The target is an amino acid-binding protein from Bacillota.

Target sequence: MKQLSVFIENREGRLEDVLNLLKEENINIISLSLADTSDYGMLRLIVSDPQKGREALKENGFSATLNDVVAVTLPHKVGALQEILHVLCKESLNVEYMYALCTKTDEAAIVIKPSDPKKAEEVLRAAGVHFFAL

Starting nanobody, numbered sequentially along the chain: QVQLQESGGGLVQPGGSLRLSCTASESDVIIAMMGWYRQISGKERELVARIIIGSGRKDYSDSVKGRFTITRDNTKNTVYLQMNSLKRGDTAVYYCNAVIDEDGQLEDIWGQGTQVTVSS

Predicted structure:
Amino acid sequence: MKQLSVFIENREGRLEDVLNLLKEENINIISLSLADTSDYGMLRLIVSDPQKGREALKENGFSATLNDVVAVTLPHKVGALQEILHVLCKESLNVEYMYALCTKTDEAAIVIKPSDPKKAEEVLRAAGVHFFAL
Amino acid sequence: QVQLQESGGGLVQPGGSLRLSCTASESDVIIAMMGWYRQISGKERELVARIIIGSGRKDYSDSVKGRFTITRDNTKNTVYLQMNSLKRGDTAVYYCNAVIDEDGQLEDIWGQGTQVTVSS
């Protein structure tokens, strides 16, 4: 799964500018997370068309990139996320960050950025972990 | 790994000019922002000037507006700080800074610093 990452300087209206641009391009925002400091931040997005979103943002003066992430569904049981993280830990895969994936279903879903997304996907599939599909 | 190479500091009289340069090493990572900070003795590091790579937008601290100009050479990953009408209060160690996007995470990279001394 591709994440759209956008550099945001800490200035009024910059986040709204990104959101308005994606709306103008008819790109749906499925989930977002803002990781910020006092001076700048990284807006992390799951969107309906990540390639189109990156191109549109770059054409409009934003620094935007695509990153590989995994989206997993969580069973409704105690310790479900801990089990997934344990599987990654056993394979020496670090979790750099994670955030909730907004869904319209009964499924809980999490976006995970592992140190090696391809290896993480392989390891999680082998452990019987279900992936969220858009 | 991105490394920053600074040059151009030195001693200058009040009213004089200096030009600092900073070159980022070639790398696969995206540079989101480059700029200059300074550390005046006994104070914390403060922003002087920065350029947002995507938009080309420039920010200056109020203390240097109209006197300092940041520019970028897009072909060489190099930024320049033209410092005109220098004052004794501009005496500081000047640090180049780059903000890089390393696989969806932002990281600050700092140069070694270059001394600028404004004295008669």

All structures and binding outcomes here are computed predictions, not measurements.

The first round, R57D+G104Q, is predicted to bind far more weakly than the starting design, our reference. In the reference, R57 in CDR2 forms a salt bridge with target E9, and the backbone of G104 in CDR3 hydrogen-bonds to target R44. The variant cannot be placed reliably. Aspartate may repel E9, or glutamine may crowd the site.

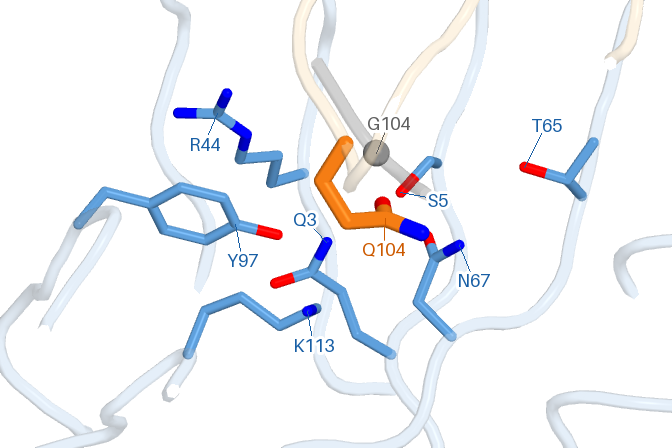
G104Q on the reference pose near target R44, T65 and N67, with the old side chain gray, the new one orange and target residues blue. The close-ups each come from a single predicted structure, whose polar contacts are dashed; a bond that most other predictions lack is treated as absent in the text.

With D101P+D103E, predicted binding is essentially unchanged, and the reference stays. In CDR3, proline still touches target M42 but loses D101's hydrogen bond to target T65. Glutamate loses D103's hydrogen bond to target N67 and salt bridge to K113, while remaining near the like-charged E96. The nanobody docks differently, which may offset these losses.

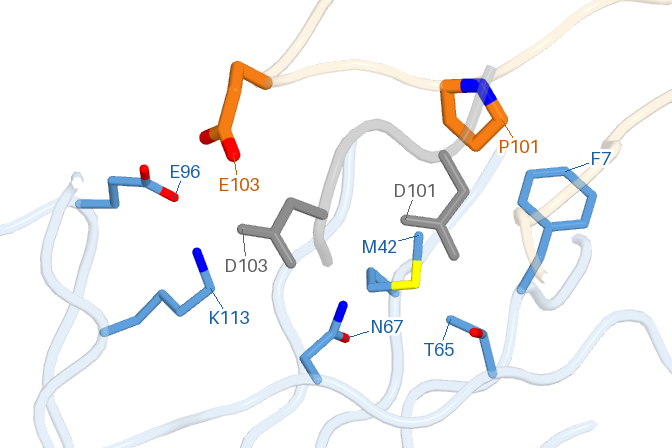
D101P+D103E with target M42, T65, N67, E96 and K113.

D103P+D108S is disfavored by the calculation. It removes the aspartate that binds target N67 and K113 and shortens the CDR3 side chain that hydrogen-bonds to target Y40. No dependable pose emerges. Proline might also constrain the loop, but the two effects cannot be separated.

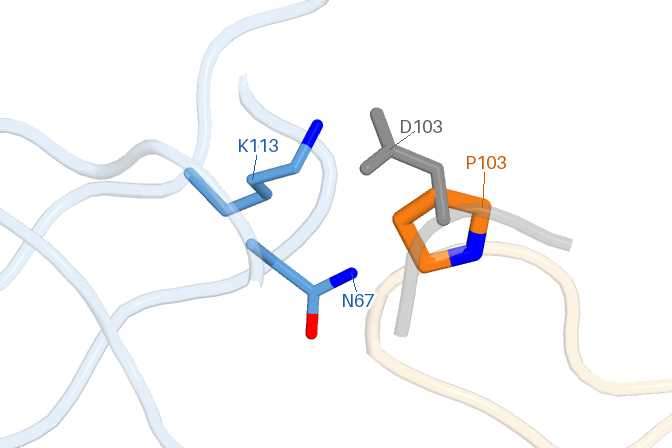
D103P on the reference pose, beside target N67 and K113.

D103G alone is predicted to be tolerated, without displacing the reference. Glycine gives up the bonds to target N67 and K113 and only grazes E96. As the nanobody shifts, its D28 gains a backbone hydrogen bond to target T65 and its I30 meets target S5 and V6, while its M33 leaves target F7 and its S55 leaves target G61. Gains and losses seem to balance.

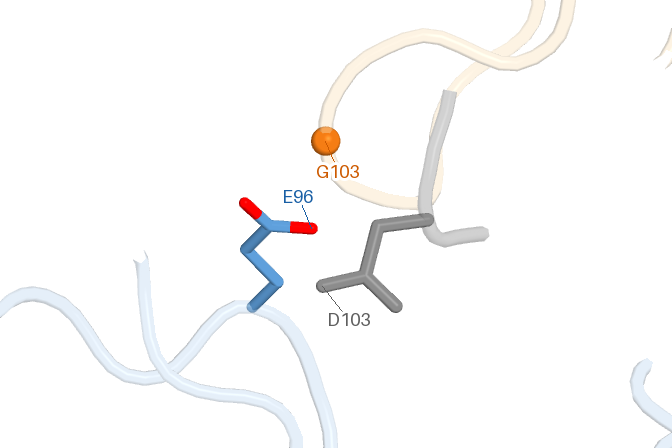
D103G near target E96, with the old binder laid onto the new pose.

G54N+L106F is expected to hurt badly. G54 in CDR2 only brushes target G61, whereas L106 in CDR3 rests against target F7, Y40, G41 and M42. The variant has no trustworthy pose. A rigid phenyl ring may fit that largely hydrophobic patch poorly, though the asparagine could contribute.

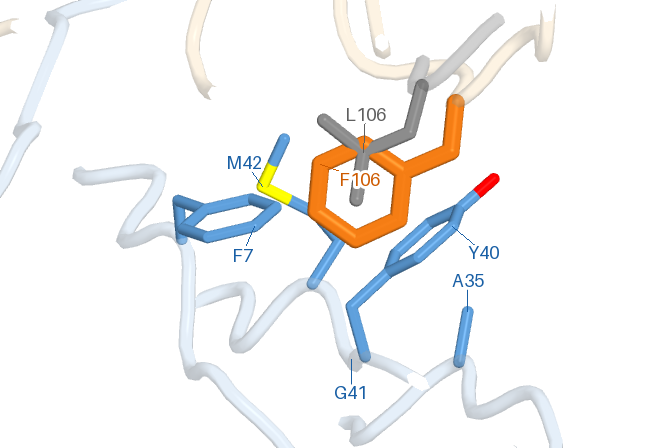
L106F among target F7, Y40, G41 and M42.

The calculation strongly disfavors R57H+Q105W. Histidine is shorter than arginine and mostly uncharged, a poor partner for target E9. Tryptophan puts a bulky ring where Q105 in CDR3 hydrogen-bonds to target E96 and lies against Y97. Without a reliable pose, both explanations remain tentative.

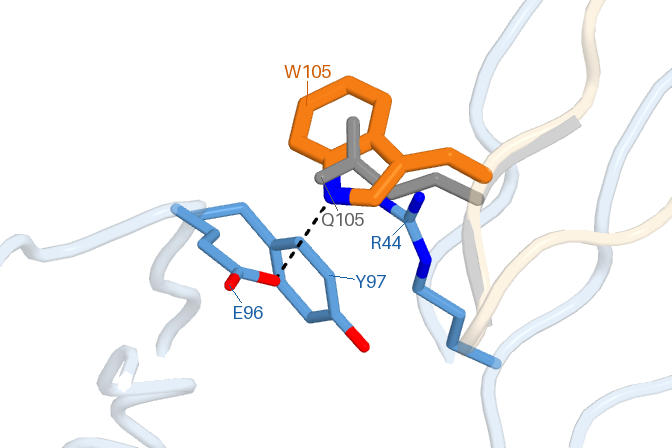
Q105W near target R44, E96 and Y97.

A32V is predicted to bind more tightly and becomes the reference. This CDR1 residue keeps its contact with target F7 and now also reaches S63, suggesting that valine's two extra methyl groups fill spare room. Elsewhere, the nanobody's R50 gains a salt bridge to target D39, and its Q105 loses the hydrogen bond to target E96.

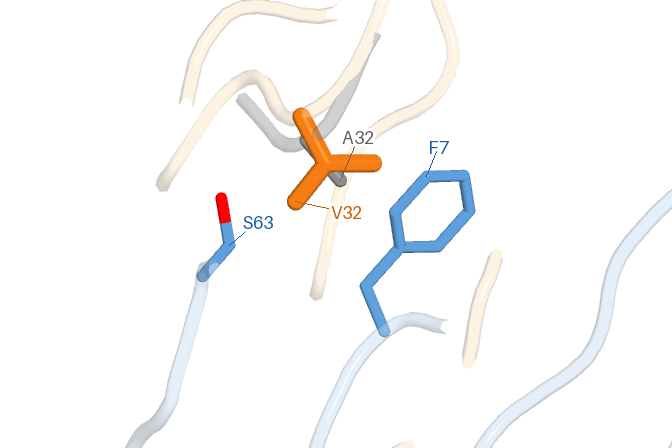
A32V against target F7 and S63.

Predicted binding is reduced by R50H+G54V. Valine contacts the target's G61, F62 and S63 loop, but the neighboring binder residue S55 loses its backbone hydrogen bond to G61. Histidine, also in CDR2, has no lasting contact to replace R50's salt bridge with target D39. The added packing apparently cannot cover the losses.

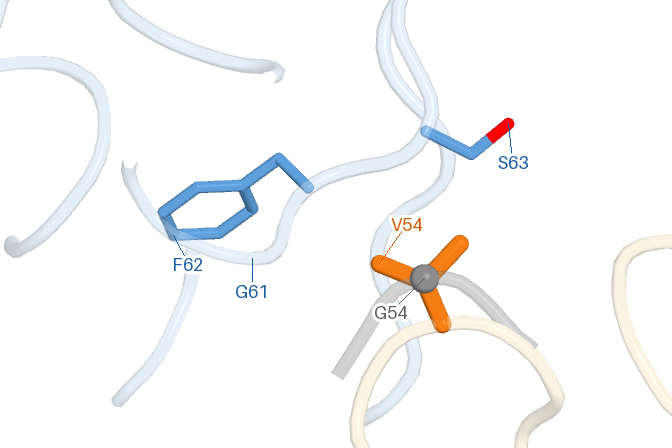
G54V beside target G61, F62 and S63.

G54F+L106N is predicted to be damaging. Phenylalanine reaches target F62 and S63. Asparagine still touches target F7, Y40 and M42 and hydrogen-bonds to the G41 backbone, but a polar amide probably suits these greasy neighbors less well than leucine. The binder's D103 also trades its hydrogen bond to target N67 for a backbone bond to Y97, which the binder's Q105 no longer touches.

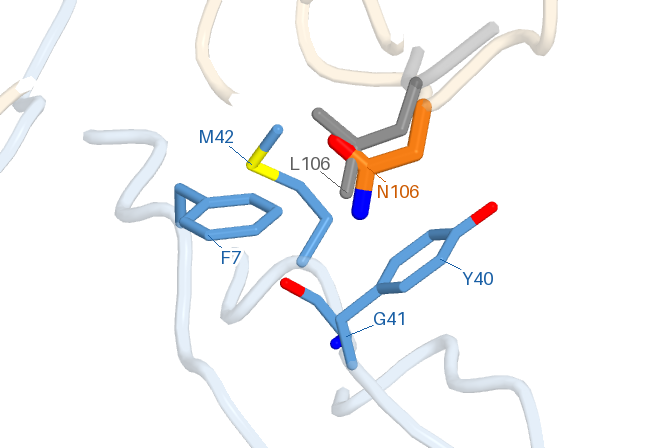
L106N among target F7, Y40, G41 and M42.

D103G, now made on the V32 reference, is predicted to bind much more weakly. Again the bonds to target N67 and K113 vanish and glycine merely skims E96, but this time the nanobody adopts a different pose. A change tolerated in one background can be costly in another that differs by a single residue.

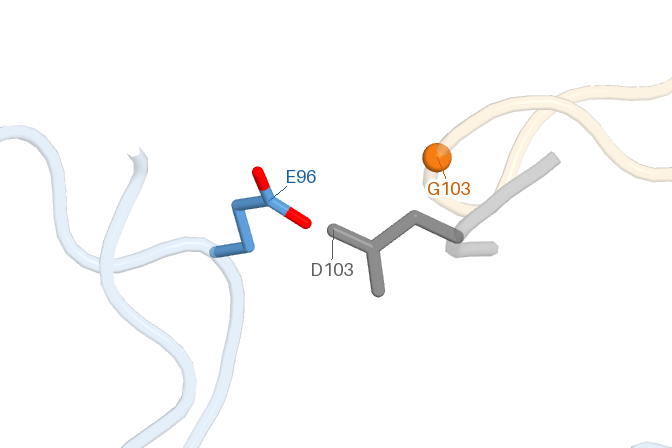
D103G and target E96, with the old binder superposed on the new pose.

The next round, I52T+L106V, is expected to hurt. In CDR2, threonine keeps I52's contact with target F7 but loses the one with E9. Valine holds none of L106's contacts with target F7, Y40, G41 and M42, and the docking changes. Both side chains are smaller, so lost hydrophobic packing is a plausible cause.

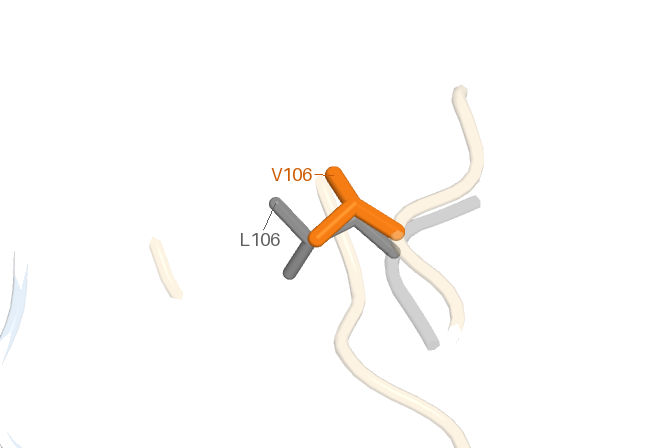
L106V with the old binder laid onto the new pose, where no target residue is close enough to draw.

For L106V+D108L, predicted binding is sharply reduced. Valine shortens the side chain that fills the patch around target F7 and M42, and leucine cannot make D108's hydrogen bond to target Y40. No convincing pose is found, so the damage may come from either or both.

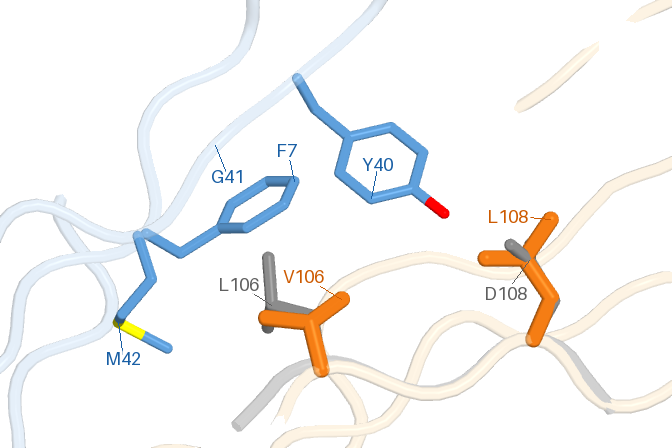
L106V+D108L on the reference pose, with target F7, Y40, G41 and M42.

I52M+G54H leaves predicted binding about the same, and the reference is kept. Methionine touches target E9 but no longer F7, while histidine gains target F62 and S63. The binder's V32 loses target S63, and its S55 loses the backbone bond to target G61. This looks like an even exchange.

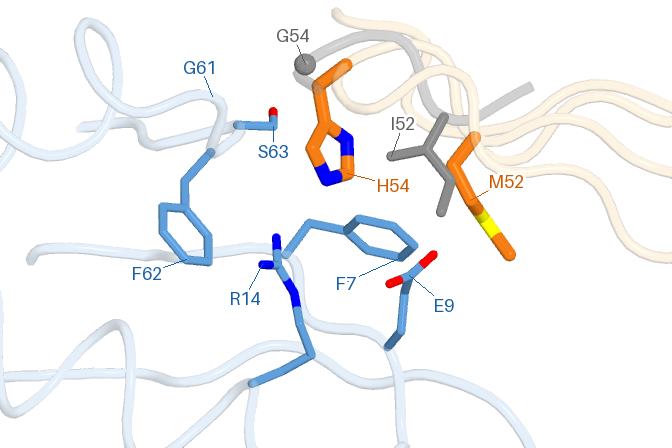
I52M+G54H with target F7, E9, G61, F62 and S63.

D103Y+G104S is predicted to be severely damaging. Tyrosine finds no stable partner in place of target N67 and K113. Serine loses G104's backbone bond to target R44 and hardly reaches E96, and the binding pose changes. The tip of CDR3 may have little room for the ring, or may need glycine's flexibility at 104.

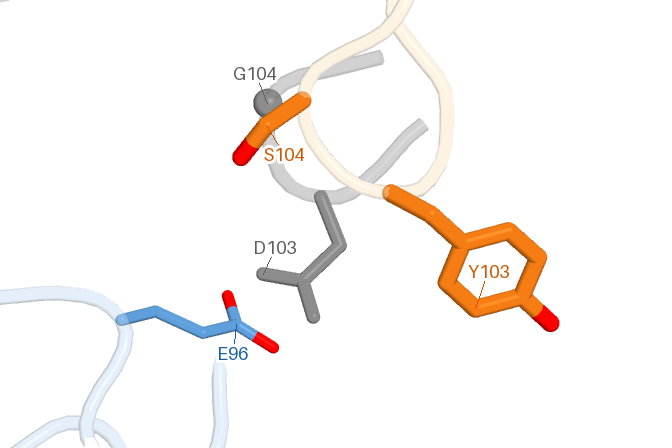
D103Y+G104S near target E96, with the old binder laid onto the new pose.

D103G+D108N is favored by the calculation and becomes the reference. G103 gives up the aspartate's bonds to target N67 and K113 but makes a backbone hydrogen bond to Y97, while the backbone of binder G104 picks up target N67. N108 keeps the hydrogen bond to target Y40. Since D103G alone is strongly disfavored in this same background, D108N makes the difference once G103 is present. Shedding a negative charge may help, but the contacts do not show why.

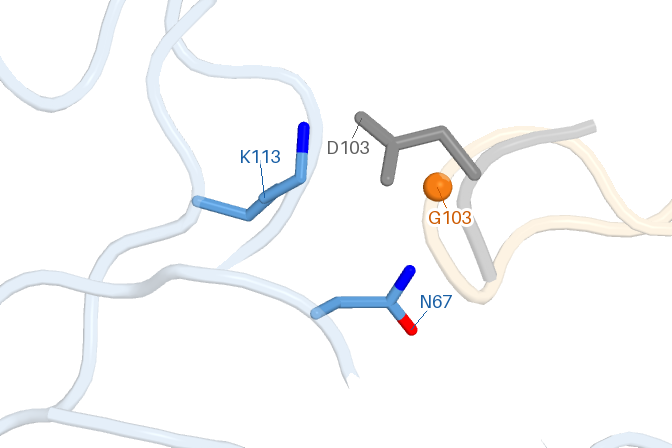
D103G beside target N67 and K113.

With V32A+Q105L, the nanobody is predicted to bind far more weakly. Alanine keeps target F7 but loses S63, undoing the earlier gain. Leucine lies against target Y97 as glutamine did, and the binder's S55 gains a hydrogen bond to target E9. These modest differences do not explain so large a drop.

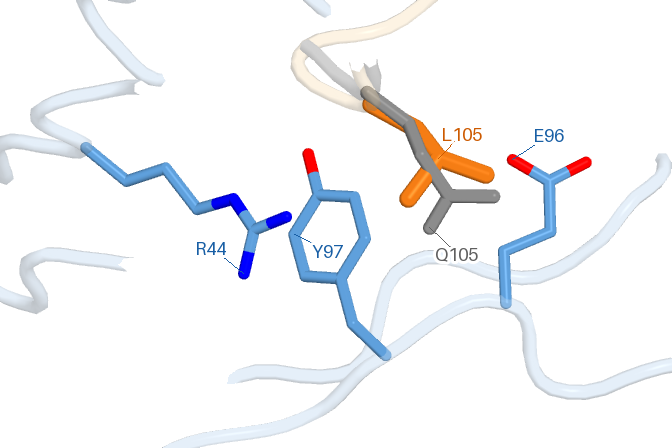
Q105L near target R44, E96 and Y97.

R50K+R57K is disfavored by the calculation. Both charges are preserved, yet both salt bridges disappear: K50 scarcely reaches target D39, and K57 loses target E9 while staying against the positively charged R11. The binder's M33 also loses target F7. Arginine's longer reach and broad guanidinium group probably matter here.

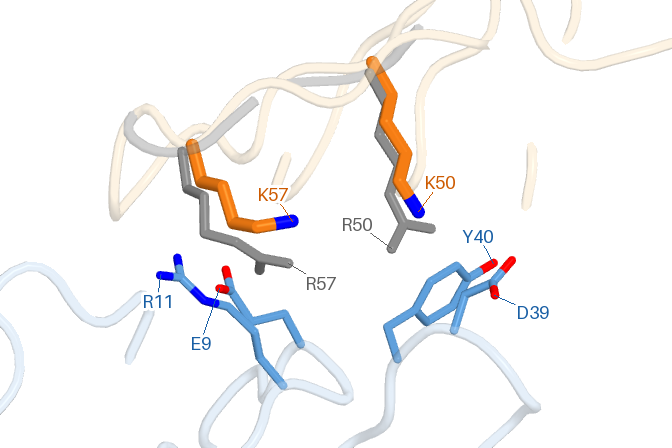
R50K+R57K with target E9, R11, D39 and Y40.

Predicted binding is improved by G54A+D101N, which is carried forward. Alanine's methyl group meets target F62 and S63, while asparagine keeps the contact with target M42 and the hydrogen bond to T65 without carrying a charge. The backbone bond to target N67 passes from binder G104 to G103, and binder S55 and Q105 lose their holds on target G61 and Y97, respectively. Added packing and a neutral residue beside M42 could each help, but neither change is tested alone.

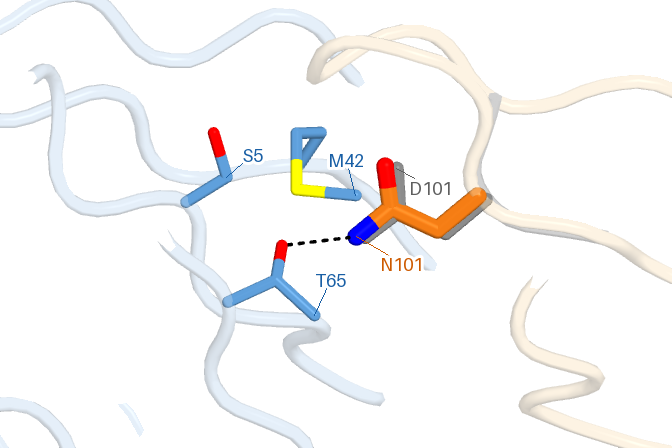
D101N with target S5, M42 and T65.

The best design overall is A32V+G54A+D101N+D103G+D108N. It has a confidently modelled interface and is predicted to bind far more tightly than the starting nanobody.

Final sequence: QVQLQESGGGLVQPGGSLRLSCTASESDVIIVMMGWYRQISGKERELVARIIIASGRKDYSDSVKGRFTITRDNTKNTVYLQMNSLKRGDTAVYYCNAVINEGGQLENIWGQGTQVTVSS

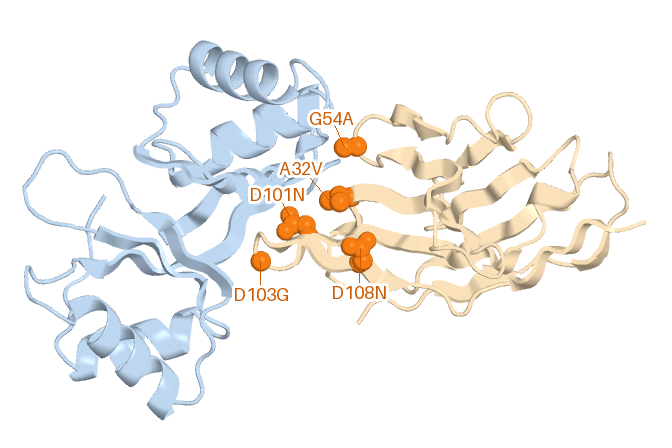
The final complex, with the target pale blue, the binder pale orange and the side chains that differ from the start as orange spheres.

The predictions favor a hydrophobic center covering target F7, Y40 and M42, supplied by the binder's V32, M33, I52, V99 and L106, with I30 against target T65. Valine is preferred to alanine at 32. Leucine looks safest at 106, where every variant carrying phenylalanine, asparagine or valine is disfavored, though always alongside another change.

At the edges, the calculation favors arginines at binder positions 50 and 57, paired with target D39 and E9; no variant replacing either matches its reference. Alanine at 54 reaches target F62 and S63, and larger residues there bring no net predicted gain in the pairs tried.

In CDR3, the favored combination is neutral asparagines at 101 and 108 with glycines at 103 and 104. N101 hydrogen-bonds to target T65 and the glycine backbones to target N67, Y97 and R44, while N108 has no steady contact in the final model. The predictions argue against adding a side chain at 104, putting a bulky hydrophobic residue at 105, or introducing G103 into the V32 design without N108.